The target is a GGDEF domain-containing protein from Acetobacterium.

Target sequence: MDDLLENEYRRSNRTDLPFAVILLDVDQFKWVNDHFDHQAGDAILVELAKILRSSIRATDSVGRWGGEEFLIILPDTDETGAMNFAEKLRMRICEAHFEKPEHITASLGVTVYRGDCQLETIITRADHAMYAAKKAGRNQVHRI

Starting nanobody, numbered sequentially along its chain: EVQLVESGGGLVQAGGSLRLSCVASGITVGSTMMAWYRQPPGNERDWVATILGSITKYADSVKGRFTVSRDNAKNTLYLQMNSLEPEDTATYYCWDQKNGIWGQGTLVTVSS

Predicted structure:
Amino acid sequence: MDDLLENEYRRSNRTDLPFAVILLDVDQFKWVNDHFDHQAGDAILVELAKILRSSIRATDSVGRWGGEEFLIILPDTDETGAMNFAEKLRMRICEAHFEKPEHITASLGVTVYRGDCQLETIITRADHAMYAAKKAGRNQVHRI
Amino acid sequence: EVQLVESGGGLVQAGGSLRLSCVASGITVGSTMMAWYRQPPGNERDWVATILGSITKYADSVKGRFTVSRDNAKNTLYLQMNSLEPEDTATYYCWDQKNGIWGQGTLVTVSS
Repeated sequence: MDDLLENEYRRSNRTDLPFAVILLDVDQFKWVNDHFDHQAGDAILVELAKILRSSIRATDSVGRWGGEEFLIILPDTDETGAMNFAEKLRMRICEAHFEKPEHITASLGVTVYRGDCQLETIITRADHAMYAAKKAGRNQVHRI
Repeated sequence: EVQLVESGGGLVQAGGSLRLSCVASGITVGSTMMAWYRQPPGNERDWVATILGSITKYADSVKGRFTVSRDNAKNTLYLQMNSLEPEDTATYYCWDQKNGIWGQGTLVTVSS
């Protein structure tokens, strides 16, 4: 009953206020592990997590969602706000200095819930958007 | 004040099972994206699993062997660990991603 995503879903349905979900994947992460080592890849994920946490508001949530994937939940955030946030985050990652390699990029998928799908579909939409960003050349943000 | 207390660690032989518990206070376990991490001796903390509502995600190294579950009545997060291997030896932590709070950890030692 006190489920974060479920609570945002119910709040949105009750209030008609949207919320955004963003999935982020580190570009060419396998290449980093193969070219340097797994410790270098792990260090990238640690530093990326710091960037993500410093980028979100107190009401937002971020967490590891896979081997090189992160999930971000932005309450009370419409399409414009979500895309602005995601693009700023993409640029911060792109401009940040990592150790090995010194620079990395990420592909981000954005979706905004407006009472238009079931709860389980929200993350799937973000995933499809992220996949589209990767297919389009990486280091970019797509929204569905 | 948010507090997370892990328990259930111990010495277990390879192939064995353990269930870890993380009791939360000051926060409801379902109100945030909760995670399990582990820190092998001499290494950094590694992500193990994330739970968000009914959705769970696992690191490849534990997929199929570990299961995360939640008991809202007890405000407790669980990690069921089966088919344990020596490489699973670590201090296990639960993590409240919203508040940035770690538990004190519980040690799991898997002997061959």

All structures and binding outcomes described here are computed predictions, and none comes from an experiment.

The first design makes two CDR1 mutations, T32I and M33V, and predicted affinity decreases sharply. In the starting nanobody, T32 only grazes target L4, while M33 lies against target V62 and G63. Valine may be too short to replace methionine there, but the variant has no reliable pose and either mutation could be responsible. The starting nanobody remains the parent sequence.

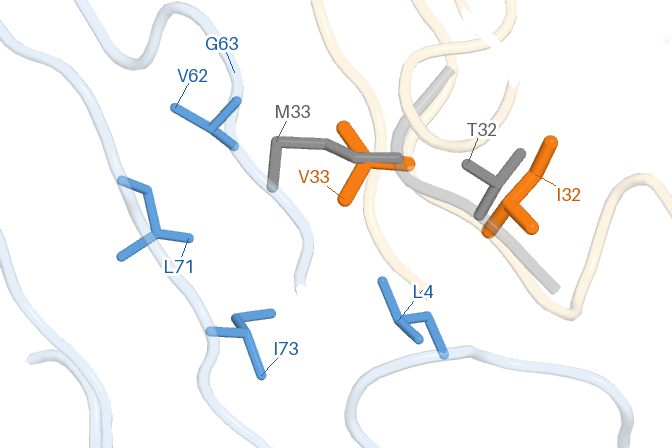
T32I and M33V overlaid on the parent's pose near target L4, V62 and G63, with old side chains gray, new ones orange and target residues blue. Throughout, dashed lines are the polar contacts of just the one model drawn; the text follows the consensus of the predictions, so the two can differ.

Pairing G30P in CDR1 with G100N in CDR3 brings a large decrease in predicted affinity. Binder G30 makes backbone hydrogen bonds with target D3 and L4, whereas G100 scarcely reaches target R53. Proline restricts the backbone and lacks an amide hydrogen, so it plausibly disrupts that pairing, although no dependable model of the complex shows this.

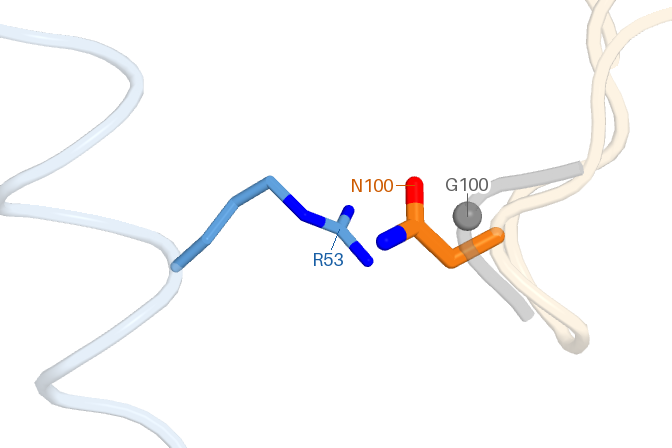
G100N beside target R53, superimposed on the parent's pose.

With G30S in CDR1 and G53M in CDR2, predicted affinity again falls steeply. Both glycines sit by target D3, G30 bonded to its backbone and G53 just brushing it. Added side chains may crowd this close approach, but the variant's placement is too uncertain to tell.

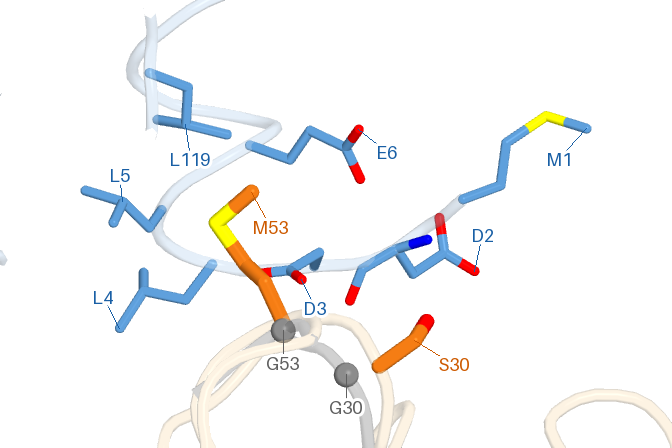
G30S and G53M laid onto the parent's pose near target M1 through E6.

The next design combines G30L with L52S in CDR2 and is predicted to bind far more weakly. Binder L52 rests on a hydrophobic patch of target L4, L5, W65 and I73, which a small, polar serine would be expected to cover poorly. The glycine at 30 is lost as well, and no trustworthy pose emerges to separate the effects.

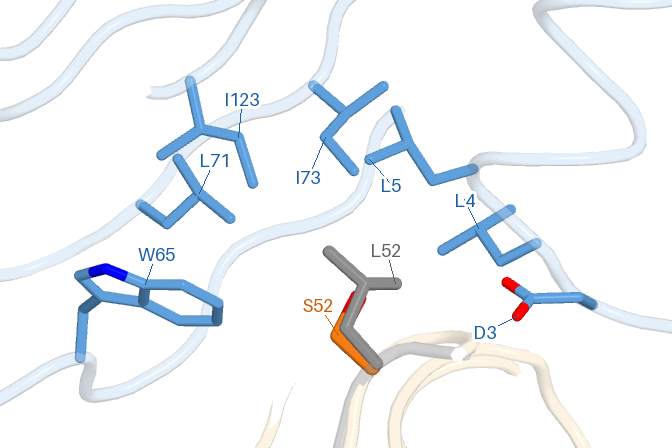
L52S in the parent's pose, among target L4, L5, W65 and I73.

S31N and M33Y, both in CDR1, greatly decrease predicted affinity. Binder S31 pairs with target D2 through backbone atoms, which asparagine also has. Tyrosine, however, brings a rigid ring to where flexible M33 meets target V62 and G63. A poor fit is possible, though the new contacts cannot be modelled reliably.

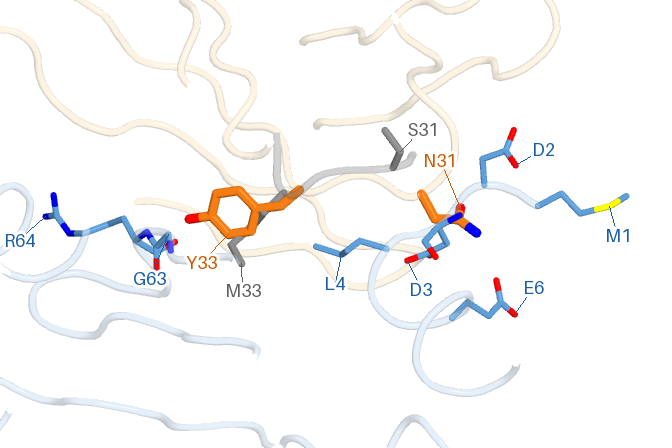
S31N and M33Y overlaid on the parent's pose, with target D2, D3, G63 and R64.

L52V in CDR2 and Q97L in CDR3 greatly increase predicted affinity. Binder Q97 touches target G63 and hydrogen-bonds to the backbone of R64. Leucine gives up that bond but nestles among target A49, V62, G63 and F70, while its backbone bonds to R53. This largely nonpolar pocket seems better served by a hydrocarbon than by an amide.

The smaller V52 retains only target W65 from the former patch. Elsewhere, binder M33 now reaches target S61 and I73, and binder T28 meets target M1. The contacts point toward L97, but neither mutation is tested alone. Both enter the new parent sequence.

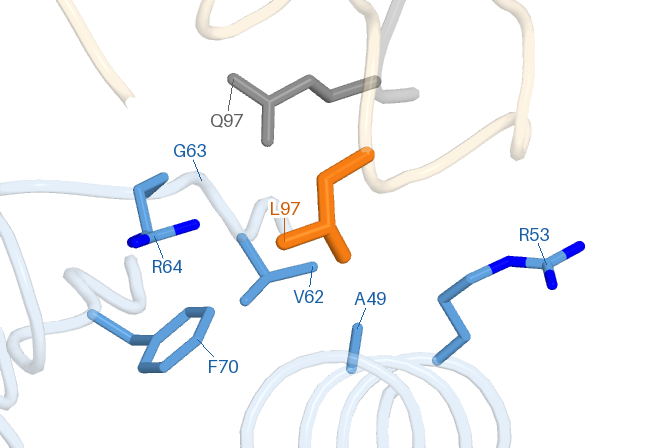
Q97L among target A49, R53, V62, G63, R64 and F70.

Two CDR2 mutations, G53N and K57S, leave predicted affinity far below that of the new parent sequence. In the parent, the backbone of G53 bonds to target D3. Binder K57 lies along target W65, bonds to its backbone and forms a salt bridge with target E69. Serine has neither lysine's reach nor its charge, which may help explain why no convincing complex is found.

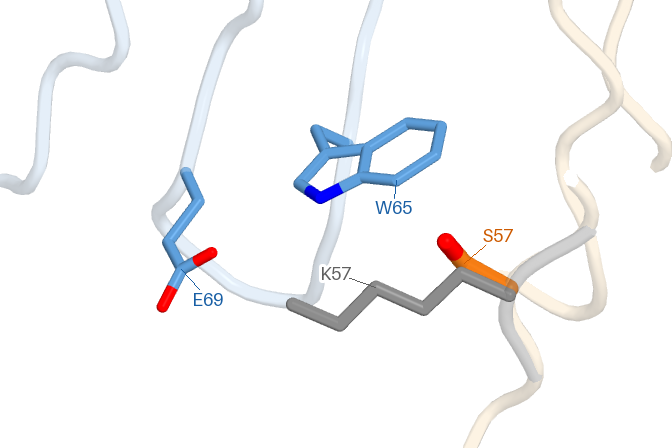
K57S superimposed on the parent's pose beside target W65 and E69.

When S54K in CDR2 accompanies K98L in CDR3, predicted affinity decreases heavily. Binder S54 hydrogen-bonds to target E6 and, through its backbone, to D3. Binder K98 leans on target I56 and bonds to the backbones of A58 and D60. Leucine could mimic lysine's hydrocarbon stem but not its hydrogen-bonding tip. The variant's pose is uncertain, and either substitution may contribute.

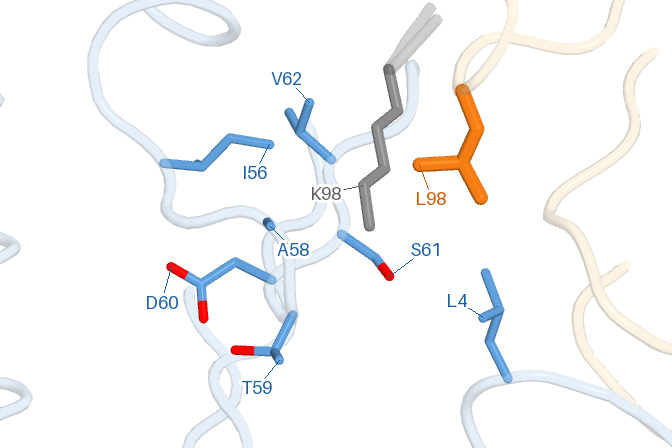
K98L with target I56, A58, T59 and D60.

G30D, made alone in CDR1, produces a large drop in predicted affinity. The backbone hydrogen bond from G30 to target L4 disappears, and aspartate only skims target D2, D3 and L4. Binder T28 and N72 lose their packing against target M1, and new contacts from binder W95 and N99 to target R64 and R53 do not compensate. Position 30 therefore matters in itself. A side chain probably hinders backbone pairing, and a negative one may also be repelled by the target's aspartates.

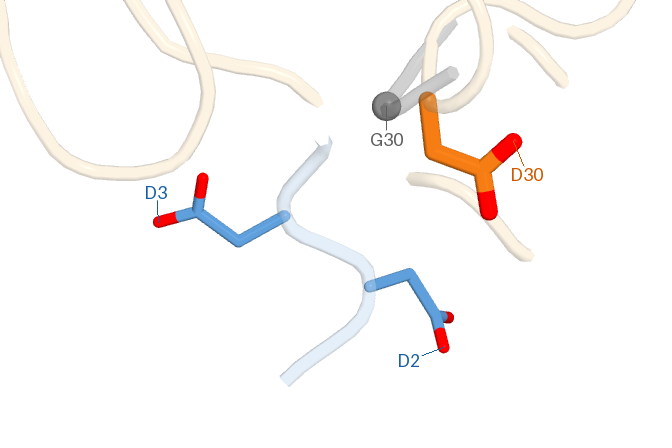
G30D next to target D2 and D3.

A design carrying G30A and G53Q has much lower predicted affinity. The parent's glycines make backbone hydrogen bonds to target L4 and D3, respectively, and the variant cannot be placed with confidence. Even a methyl group may be too much at position 30, although glutamine at 53 could equally account for the loss.

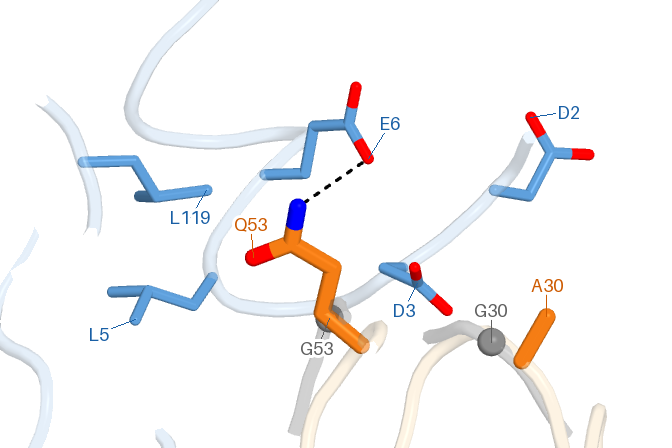
G30A and G53Q near target D2, D3, L5 and E6.

M33Q in CDR1 together with I55V in CDR2 decreases predicted affinity markedly. In this parent, M33 spreads across target L4, S61 to G63 and L71 to I73, while I55 touches target W65 and I123. Glutamine would put a polar amide on a mostly nonpolar surface, and valine trims a hydrophobic side chain. Both are plausible costs, with no secure pose to distinguish them.

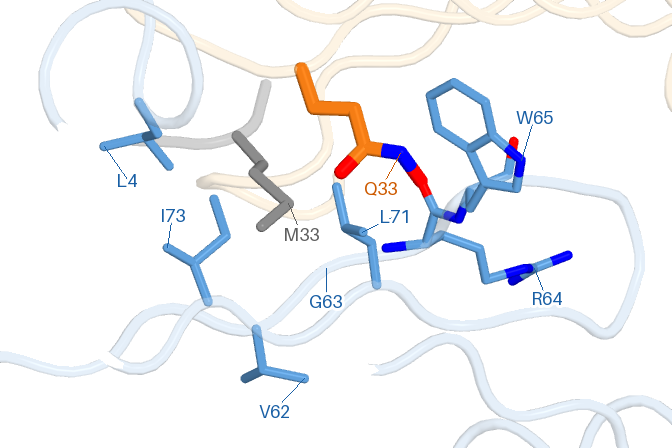
M33Q amid target L4, V62, G63, L71 and I73.

At the same positions, M33A and I55T also send predicted affinity far down. Alanine removes most of the side chain that covers target V62, L71 and I73, and threonine introduces a hydroxyl beside target W65 and I123. Lost hydrophobic contact is a reasonable inference, although the bound arrangement is unresolved.

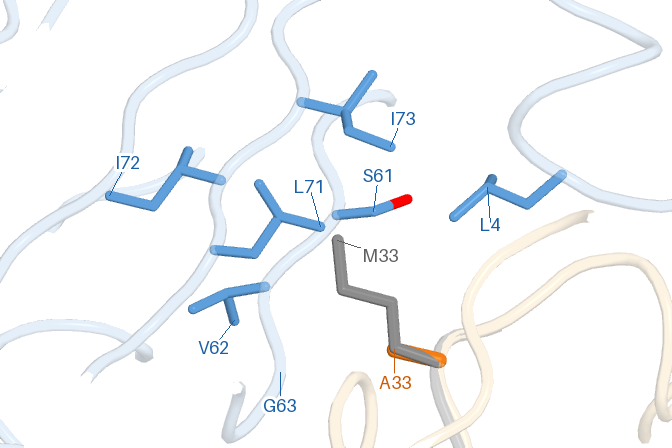
M33A laid onto the parent's pose against target L4, S61 to G63 and L71 to I73.

For the adjacent CDR3 mutations L97Y and K98P, the decrease in predicted affinity is severe. Tyrosine may be too large or polar for leucine's place between target A49, V62 and F70. Proline constrains the loop and cannot reproduce lysine's bonds to target A58 and D60. These explanations rest on the parent's contacts, since the variant yields no credible pose.

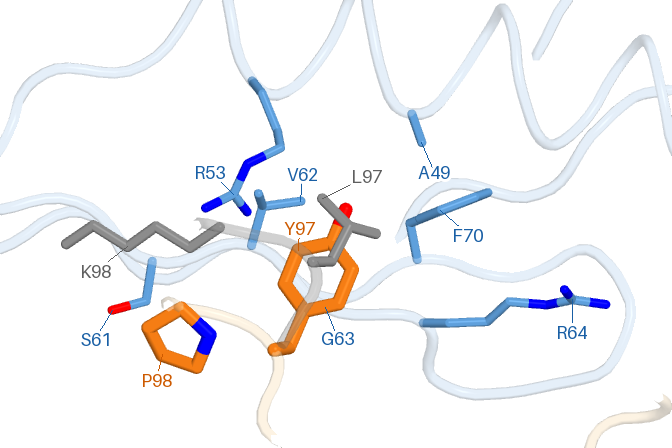
L97Y and K98P with target A49, R53, V62 and F70.

Combining M33I with L97Q, which restores the original glutamine, decreases predicted affinity, though less drastically. Binder I33 keeps target S61, V62, G63 and L71 but loses L4, I72 and I73, and framework N72 loses a bond to target M1. Binder Q97 occupies leucine's pocket and regains its bond to target R64, while the backbone bond to target R53 goes. Burying an amide may cost more than its hydrogen bond repays, but this design cannot separate that from the change at 33.

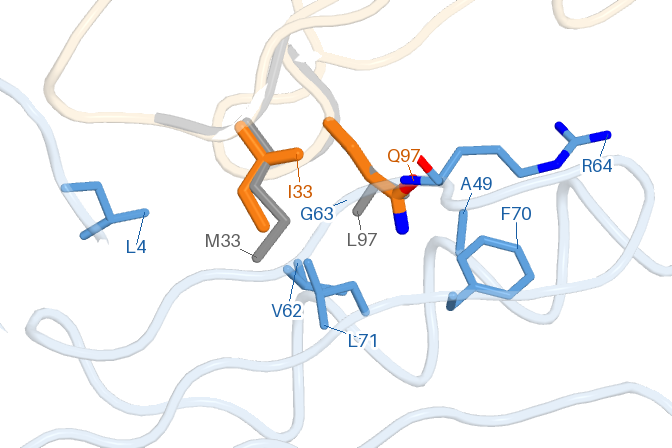
M33I and L97Q near target A49, V62, G63, R64, F70 and L71.

With the single CDR1 mutation S31L, predicted affinity increases. In the parent, S31 makes only glancing contact with target L4, whereas leucine lies against target D2 and D3. Binder T28 and N72 also shift from target M1 to D2. Even acidic residues offer backbone and methylene surface, and the larger side chain probably gains by covering it. L31 joins V52 and L97 in the parent sequence.

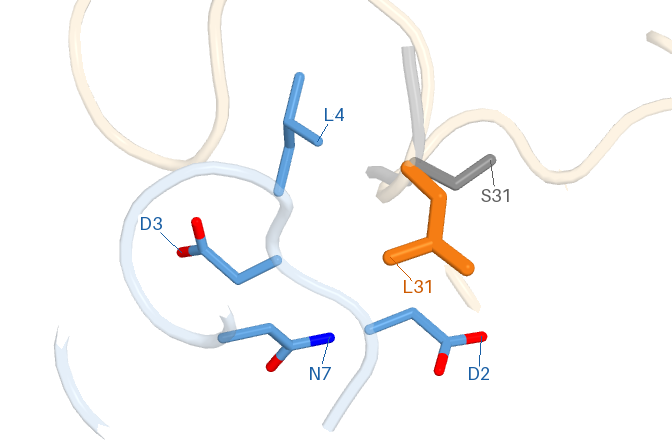
S31L beside target D2, D3, L4 and N7.

Introducing I55V and L97F into this parent decreases predicted affinity by a wide margin. Binder V55 keeps target I123 and exchanges target L5 for W65. Binder F97 retains leucine's packing partners and adds the target's L52 and R64, but loses the backbone bond to target R53. Framework E44 also ceases to rest against target D42. The contacts do not readily explain so large a loss, though the ring may overfill the pocket.

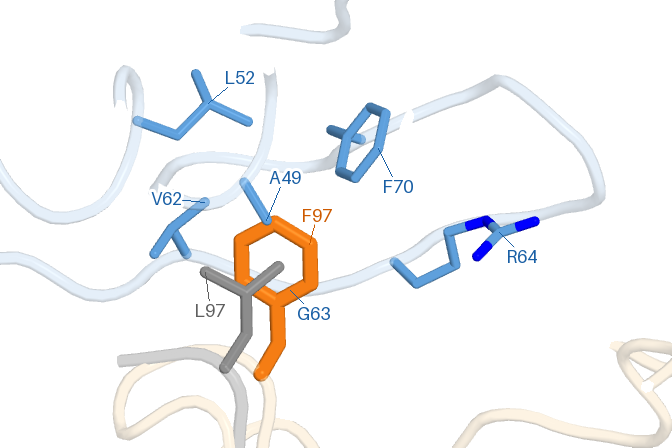
L97F among target A49, L52, V62, G63, R64 and F70.

M33I in CDR1 paired with G100T in CDR3 increases predicted affinity. Where G100 hardly meets target R53, threonine both presses against it and hydrogen-bonds to it. Binder I33 holds target S61, V62, G63 and L71 while releasing L4 and I73. Binder L97 loses its backbone bond to target R53, and binder E44 its contacts with target Q39.

The threonine contact is a likely source of the gain, although it is not isolated. Isoleucine is evidently acceptable at 33 here, which suggests that glutamine at 97 was the liability in the earlier pairing with M33I. Both new mutations are kept.

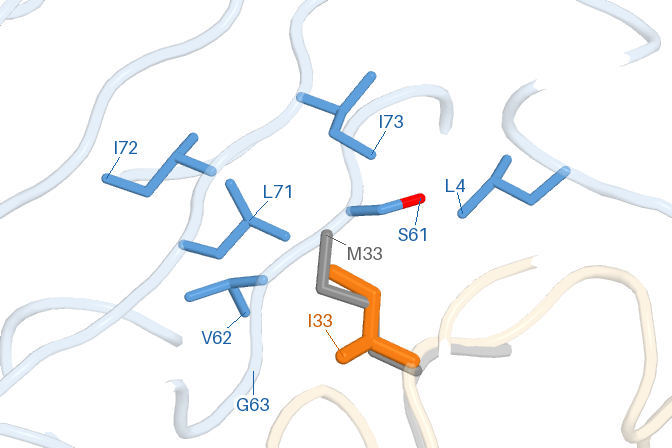
M33I against target L4, S61 to G63 and L71 to I73.

The best design thus carries S31L, M33I, L52V, Q97L and G100T. Its predicted affinity is far higher than that of the starting nanobody, and its interface is modelled with confidence.

Its sequence: EVQLVESGGGLVQAGGSLRLSCVASGITVGLTIMAWYRQPPGNERDWVATIVGSITKYADSVKGRFTVSRDNAKNTLYLQMNSLEPEDTATYYCWDLKNTIWGQGTLVTVSS

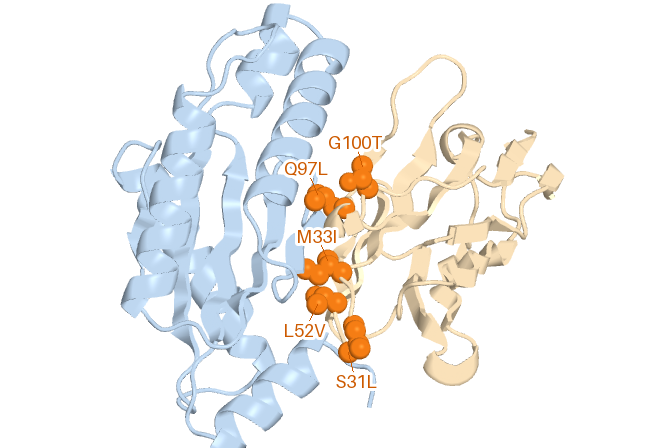
The whole final complex, with the target pale blue, the binder pale orange and side chains that differ from the start as orange spheres.

Against this target, the predictions favor aliphatic side chains around the strand bearing target V62 and G63. Leucine at binder position 97 fills the pocket by target A49 and F70, and isoleucine or methionine at 33 covers the surface toward target L71. Binder W47, T50, V52 and I55 gather around target W65. At the target's N-terminus, the preferred arrangement is glycine at binder position 30 for backbone pairing with target L4, leucine at 31 against target D2 and D3, and framework R70 in a salt bridge with D3.

The favored polar contacts also include lysine at binder position 57 for target E69, lysine at 98 for the backbone of target A58 and D60, and threonine at 100 for target R53.

The predictions argue most clearly against replacing binder G30, with direct evidence for aspartate. They also disfavor designs that replace G53, shorten I55, remove either lysine, put small, polar or aromatic residues at 33, or put an amide or aromatic ring at 97. These latter cautions are less certain, because each comes from mutations made in pairs.